A glutamate set among mostly nonpolar side chains on one helix marks this binding site. The target is a CopG family transcriptional regulator from a Euryarchaeota archaeon, possibly a single domain of it, and the design is a 64-residue minibinder.

Target sequence: MATKKGNRTEHENPTFRLDISILDAIRRDSADEGLSANNLANRQLERYTEWDRLESKFGFMTLRDRMFRDMLARVSPDDLAALGREQGPIEATEYMLLRWKAISLPNFVRFVKNYAKFATQFELQHHVGEEHELVLVHSLGENWSVYLEAFMLAALERVFGIEAGSERTDESVVLTFPDVGVPASQGAE

Starting binder: MRYIEELTYEDVAELLIAEENGELPEEYKDLVEAIKIFLKRQIERGIFDIDDEELREMIKELIK

Co-folded model of the target and the binder:
């Protein structure tokens, strides 16, 4: 009966029984975005499998960006840098082990990509040339850049022994680090 | 400095044993400290779960 389970296909058509109100909302929203209902549903299921089902274990919560920006503005930059240096290695190793059962430089890049894609605290551009370059762009003010820079530098140094370069603006952090990892550092990113 | 290709839960257990025996290499000190912090919190909250039961219980004992 289930003889094709070992056969790898890009897509399958499962059957779900869903509330009509949920289906109606998906149909309306997908039409408004110029997407199929299936495309929109698949994107939300991806979010669940890659992020939401882990939310309680990581302690994530939803905040309005204006409130978060205003709270950040009331904390000294030195305190935020210290906090970022403390939390970076802890949160990165926790996420990698919990999600992928392994700490590695490729998984660290996946962690940053998932943060950008699902937590929306920054947008990410990843460039691979002679070195890796991660460009994190956000709208949460200079103090967020201070925290992010300290977070990422500490994670790279204390987890991987990598001394990354960085540049910071009020709304961006650029990280550069050498291609010293195994496959991920050669452009598998 | 140090070069980490991949570090699994089995490797974590080995590092924790080395630390308990006073044999943890200096280059792993910061990594092990970070790992112990979140593992202790997960174990205390009852959400630490990995498929290998024997390894899971070994890590729980090492973190105590």
């Amino acid at each position: 009966m289930a003889t094709k389970k070992g056969n790898r296909t890009e897509h399958e058509n499962p059957t779900f029984r869903l509330d009509i109100s949920i289906l109606d909302a998906i149909r309306r929203d997908s039409a408004d975005e110029g997407l199929s209902a299936n495309n929109l549903a698949n994107r939300q299921l991806e979010r669940y499998t890659e992020w939401d089902r882990l939310e309680s274990k990581f302690g994530f919560m939803t905040l309005r960006d204006r409130m978060f920006r205003d709270m950040l503005a009331r904390v000294s930059p030195d305190d935020l840098a210290a906090l970022g240096r403390e939390q970076g290695p802890i949160e990165a190793t926790e996420y990698m082990l919990l999600r992928w059962k392994a700490i590695s430089l490729p998984n660290f890049v996946r962690f940053v990509k998932n943060y950008a894609k699902f937590a929306t605290q920054f947008e990410l551009q990843h460039h691979v040339g002679e070195e890796h370059e991660l460009v994190l762009v956000h709208s949460l003010g200079e103090n967020w850049s201070v925290y992010l820079e300290a977070f990422m530098l500490a994670a790279l140094e204390r987890v991987f022994g990598i001394e990354a370069g960085s540049e910071r603006t009020d709304e961006s952090v650029v990280l550069t680090f050498p291609d010293v990892g195994v496959p991920a550092s050669q452009g598998a990113e | 400095m140090r070069y980490i290709e991949e570090l699994t839960y089995e490797d974590v257990a080995e590092l924790l044993i080395a630390e308990e025996n006073g044999e943890l290499p200096e280059e792993y000190k910061d990594l092990v400290e970070a790992i112990k912090i979140f593992l202790k919190r997960q174990i205390e909250r009852g959400i630490f779960d990995i498929d290998d039961e024997e390894l899971r219980e070994m890590i729980k004992e090492l973190i105590k």

That glutamate is E94. The binder's second helix lies across it and neighboring target residues I90, T93 and L97, while the binder's N-terminal loop runs beside target I103. All structures and binding outcomes here are computational estimates, and none has been measured. Each variant mutates the parent sequence, the best binder up to that point.

## Variant 1

Q: Are R2Y and F38K bad news for predicted binding?

A: Yes, it suffers badly, and no reliable complex emerges. In the parent sequence, loop residue R2 only grazes target F160 and G161, while F38 on helix 2 rests against target T93, E94 and L97. Putting a charge on that partly nonpolar patch is the likelier problem, though R2Y may contribute.

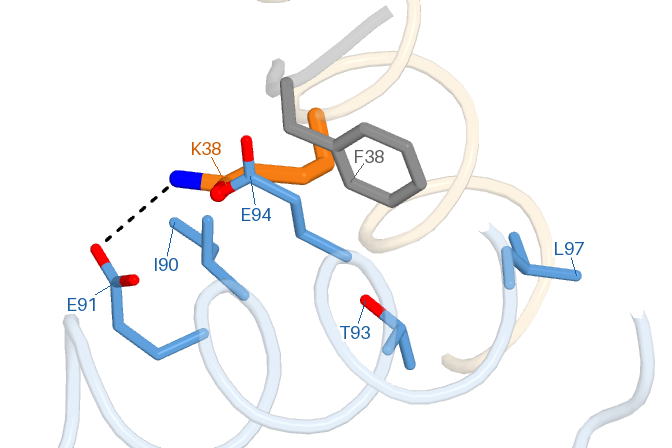
F38K beside target T93, E94 and L97, with the old side chain gray, the new one orange and target residues blue. Each close-up shows one of several predicted models, with close polar atoms joined by dashes; the description keeps to bonds found in a majority of the models.

## Variant 2

Q: Do F38W and I47K compromise predicted binding relative to the parent sequence?

A: Yes, severely, again leaving no dependable model. Tryptophan may be too bulky for the space F38 fills. Loop residue I47 leans on target K57, so a lysine there could also bring like charges together.

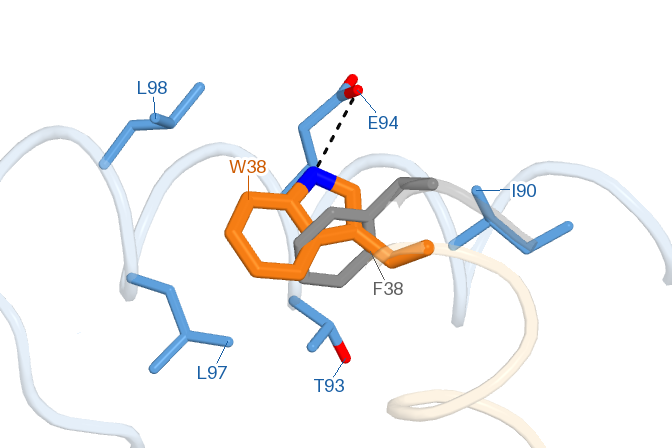
F38W with target T93, E94 and L97.

## Variant 3

Q: Would the L7I, E53P variant be expected to bind better or worse?

A: Better, and it becomes the parent sequence. Loop residue 7 keeps its backbone hydrogen bond to target I103, and isoleucine adds side-chain packing there. Its branched shape may suit an extended backbone. Position 53 in helix 3 makes no lasting target contact either way, but proline could help indirectly through the fold.

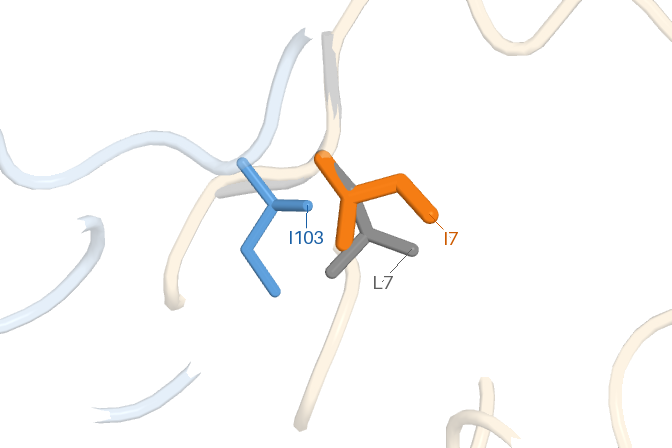
L7I next to target I103.

## Variant 4

Q: Do I7L and I37E spell trouble for predicted binding?

A: Yes, it drops sharply. The restored L7 both hydrogen-bonds to and packs against target I103 here, so suspicion falls on helix 2. I37 covers target I90, but glutamate scarcely reaches it and is a poor match for a hydrocarbon surface. Nearby, binder A34 loses target P89 and binder F38 loses target T93.

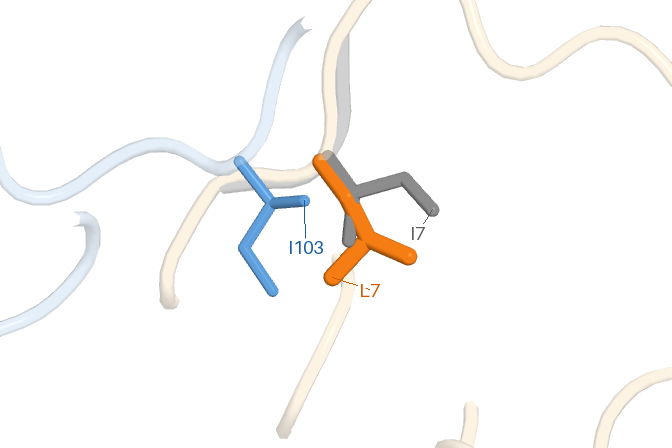
I7L alongside target I103.

## Variant 5

Q: Is modelled binding compromised by E6L and R41H?

A: Yes, heavily. Loop residue E6 rests on target A102, which leucine only brushes. On helix 2, R41 forms a salt bridge with target E94, while the shorter, mostly neutral histidine holds no steady contact. Losing that charge pair plausibly accounts for much of the decline.

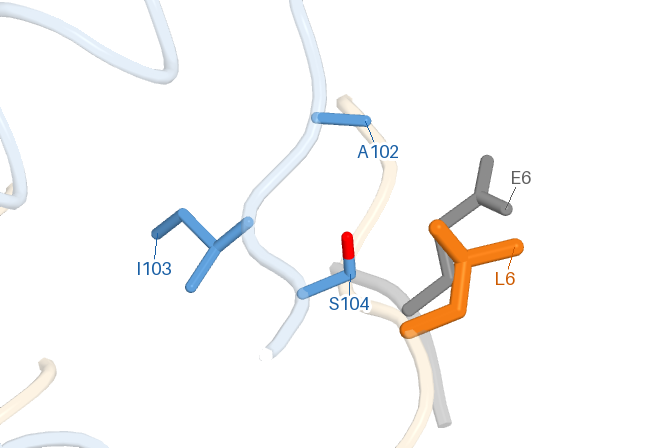
E6L near target A102, I103 and S104.

## Variant 6

Q: With I7M and I37V, is predicted binding better or worse?

A: Neither; it is about the same, and the parent sequence stays. M7 preserves the backbone bond and packing with target I103, and V37 still meets target I90. Both positions appear to accept some reshaping of a nonpolar side chain.

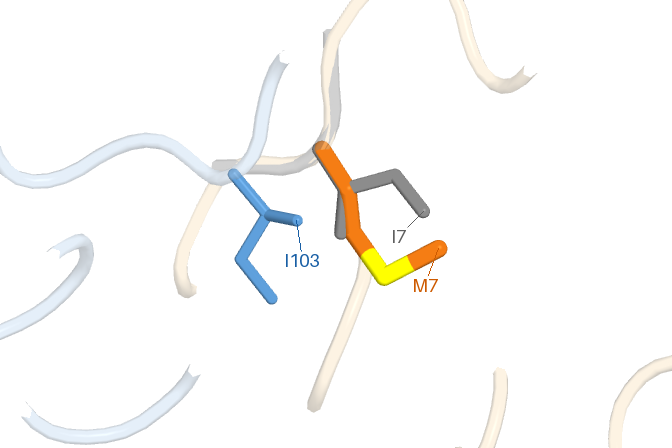
I7M beside target I103.

## Variant 7

Q: Are F38L and R45P bad news for computed binding?

A: Yes, it falls steeply. L38 retains the contacts of F38 with target T93, E94 and L97. Proline, however, removes the hydrogen bond from R45 to the backbone of target S56 and may distort the end of helix 2, making it the stronger suspect. A new salt bridge from binder D49 to target K101 does not compensate.

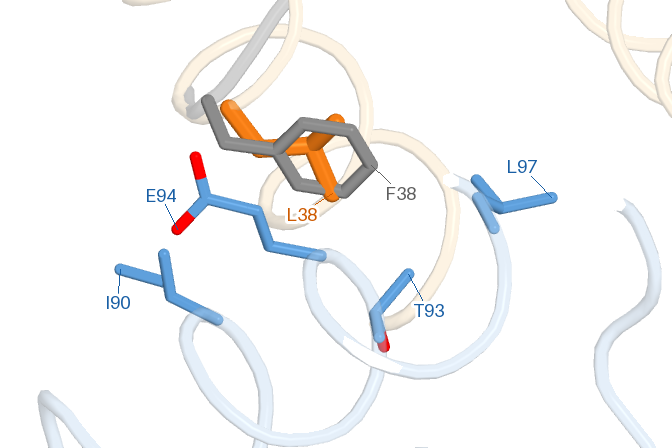
F38L against target T93, E94 and L97.

## Variant 8

Q: Do D30A and R41K undermine predicted binding?

A: Yes, it is weaker. On helix 2, A30 still touches target R158 but lacks aspartate's complementary charge. K41 keeps the salt bridge to target E94, yet binder Q42 loses its hydrogen bond to that glutamate and binder F38 slips off target T93. Either mutation could be responsible.

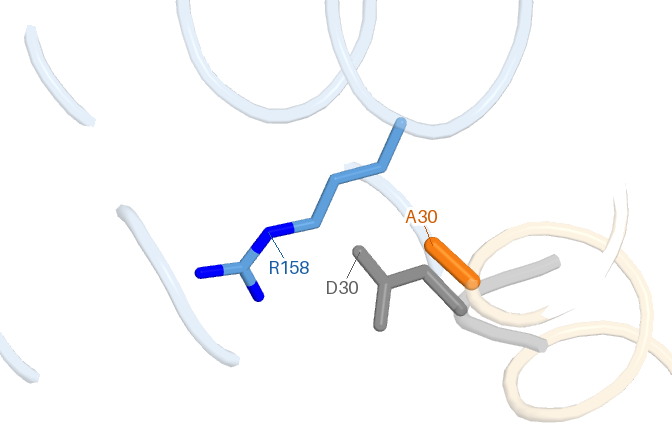
D30A facing target R158.

## Variant 9

Q: Should the I4N, I47V variant bind better or worse in the model?

A: Better, so both mutations enter the parent sequence. I4 only skims target V159 and F160, and N4 has no stable contact, while V47 keeps the packing on target K57. The gain may come from a resettled N-terminus: binder M1 now packs on target V159 and pairs with its backbone, and binder Y3 reaches target I162. Binder L31 meanwhile loses its packing on V159.

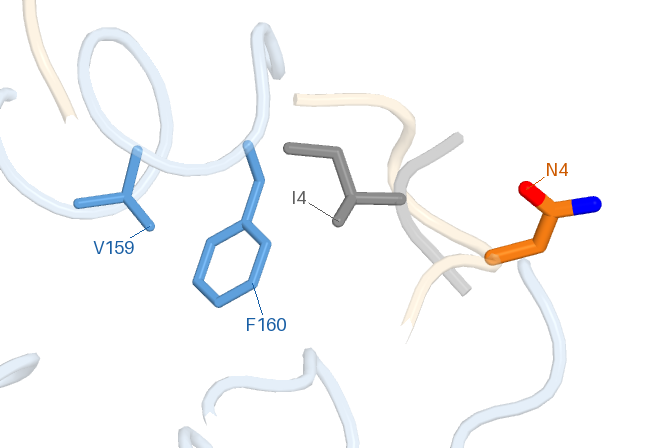
I4N near target V159 and F160.

## Variant 10

Q: Are A34I and F38V a setback for predicted binding?

A: No, the news is neutral, and neither is kept. On helix 2, I34 extends alanine's contacts with target P89 and I90 to T93 and R158. V38 holds target I90, T93 and E94 but falls short of L97. Gain and loss may offset each other. Binder R2 also replaces M1 at target V159 and F160.

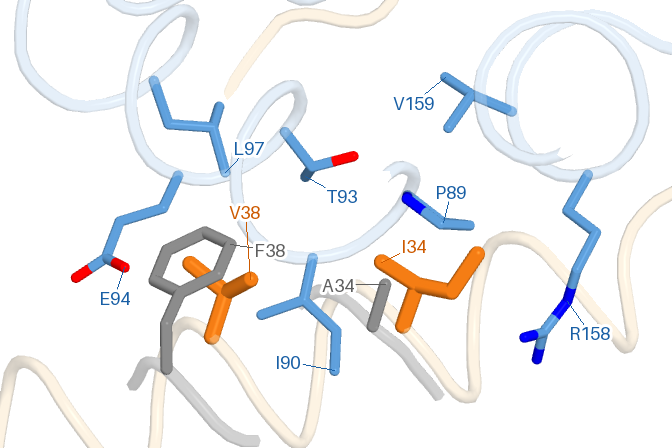
F38V and A34I with target P89, I90, T93, E94, L97 and R158.

## Variant 11

Q: Do E6D and E33F compromise expected binding?

A: Yes, greatly. The shorter D6 keeps target A102 but loses S104, and binder M1 lets go of target V159 and F160. Position 33 on helix 2 hardly reaches target R158 in either form, so phenylalanine gains little while removing a nearby negative charge. These modest changes do not fully explain so large a drop.

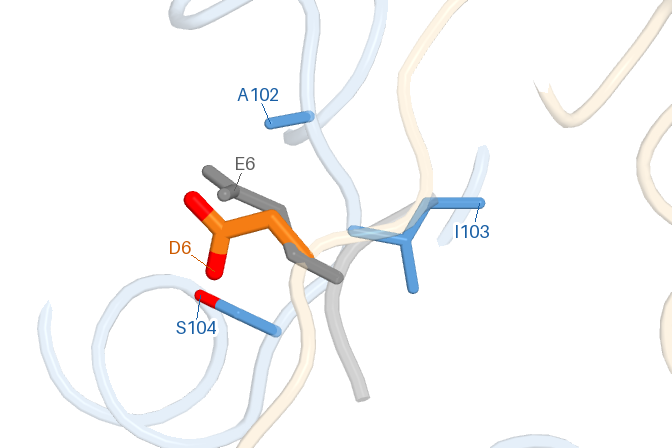
E6D beside target A102 and S104.

## Variant 12

Q: Would D30E with A34V give better or worse predicted binding?

A: Neither; it roughly matches the parent sequence, which stays. E30 preserves the salt bridge to target R158, suggesting that either acid serves. V34 adds target T93 to the contacts with P89 and I90, while binder R45 loses its bond to target S56.

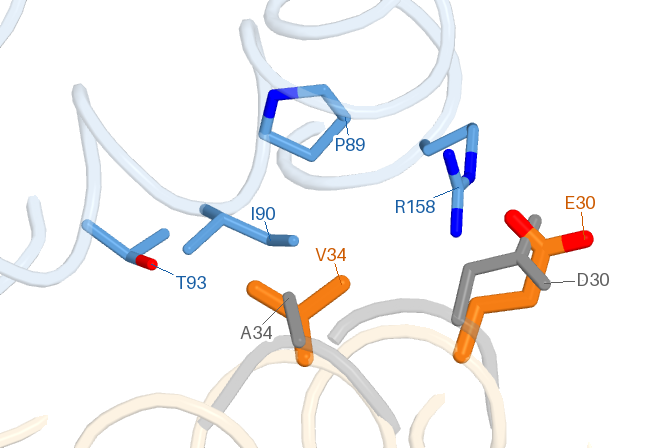
A34V and D30E with target P89, I90, T93 and R158.

## Variant 13

Q: Are A34N and F38K bad news for modelled binding?

A: Yes, very bad, with no trustworthy placement of the binder. A34 and F38 normally cover the target stretch from P89 to L97, and polar replacements would probably be costly to bury there. Lysine at 38 now accompanies the same result with different partner mutations, which strengthens the case against it.

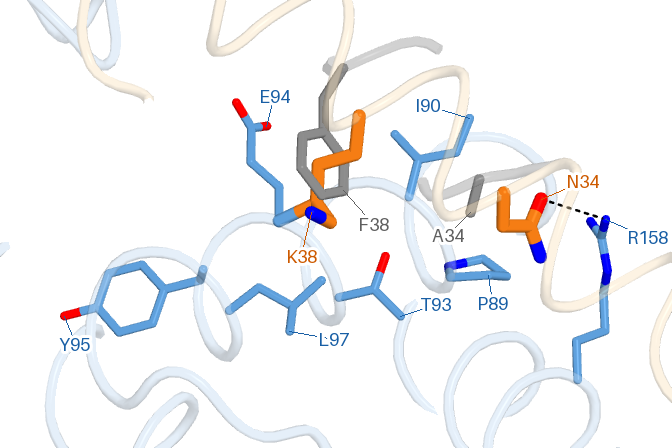
F38K and A34N with target P89, I90, T93, E94 and L97.

## Variant 14

Q: Does predicted binding suffer with I37T and F38Y?

A: Yes, markedly. T37 still meets target I90, but Y38 gives up I90 and T93, retaining E94 and L97. Each mutation introduces a hydroxyl, which may be hard to satisfy on this surface. New hydrogen bonds from binder Y9 and R45 to the target backbone do not rescue it.

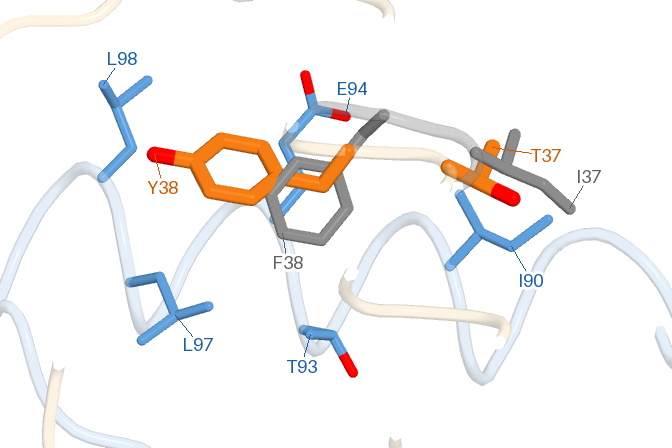
F38Y and I37T with target I90, T93, E94 and L97.

## Variant 15

Q: Is the E6V, F38V variant expected to bind better or worse?

A: About the same, so the parent sequence stands. V6 only brushes target A102 and S104, where E6 packs, and V38 again misses target L97. Binder R2 takes over from M1 at target V159 and F160, and binder N4 bonds to the backbone of target G181, perhaps compensating. Valine at 38 thus seems tolerable even without a larger residue at 34.

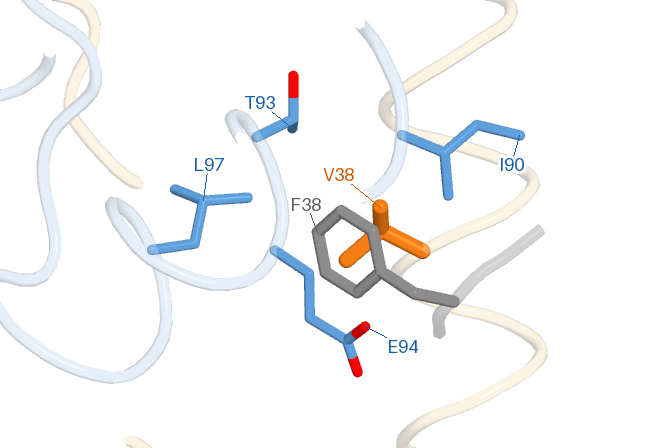
F38V against target I90, T93, E94 and L97.

## Variant 16

Q: Are L31R and I37L bad news for predicted binding?

A: Yes, it collapses, and no credible complex forms. L31 on helix 2 lies lightly against target T93, I103, R158 and V159, so arginine would put a charge near both nonpolar side chains and another arginine. That seems more disruptive than swapping isoleucine for leucine over target I90, although the mutations are not tested separately.

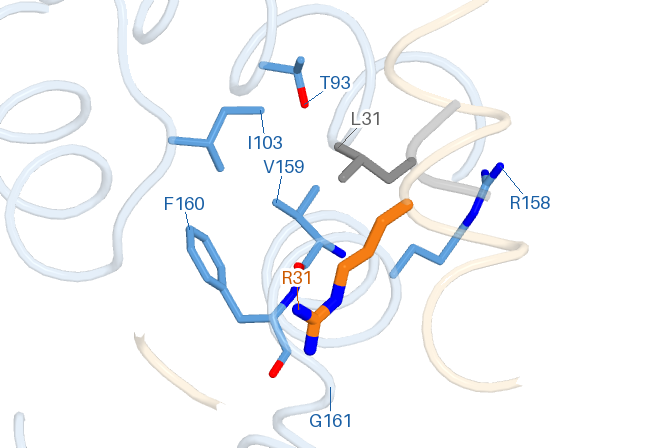
L31R near target T93, I103, R158 and V159.

## What the target wants

The best design overall is variant 9, which carries I4N, L7I, I47V and E53P. Its interface is confidently modelled, and it is predicted to bind far better than the starting binder.

Final binder: MRYNEEITYEDVAELLIAEENGELPEEYKDLVEAIKIFLKRQIERGVFDIDDPELREMIKELIK

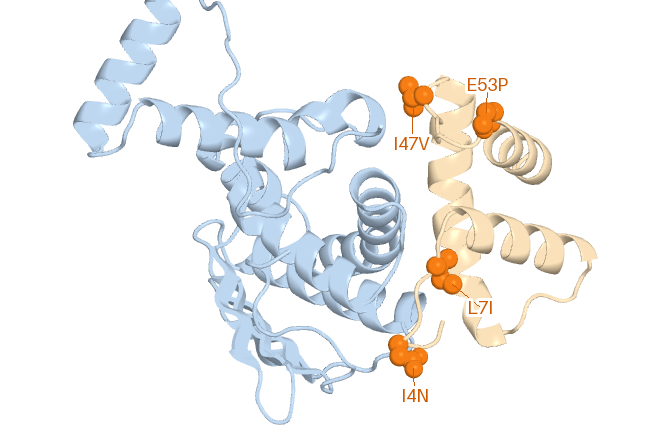
The final complex, with the target pale blue, the binder pale orange and side chains that differ from the start as orange spheres.

Because mutations come in pairs, preferences at single positions are inferences. The predictions favor a nonpolar face on binder helix 2 over target P89, I90, T93 and L97: alanine, valine or isoleucine at 34, isoleucine or valine at 37, and phenylalanine or valine at 38. Around it, they favor an acid at 30 for target R158, R41 and Q42 for target E94, and R45 near the backbone of target S56.

In the binder's loops, the predictions favor a nonpolar residue at 7 with its backbone paired to target I103, an N-terminus lying along target V159 and F160, and valine or isoleucine at 47 against target K57. They argue against charged or polar side chains at 31, 34, 37 and 38, larger aromatics at 38, histidine at 41, proline at 45 and lysine at 47.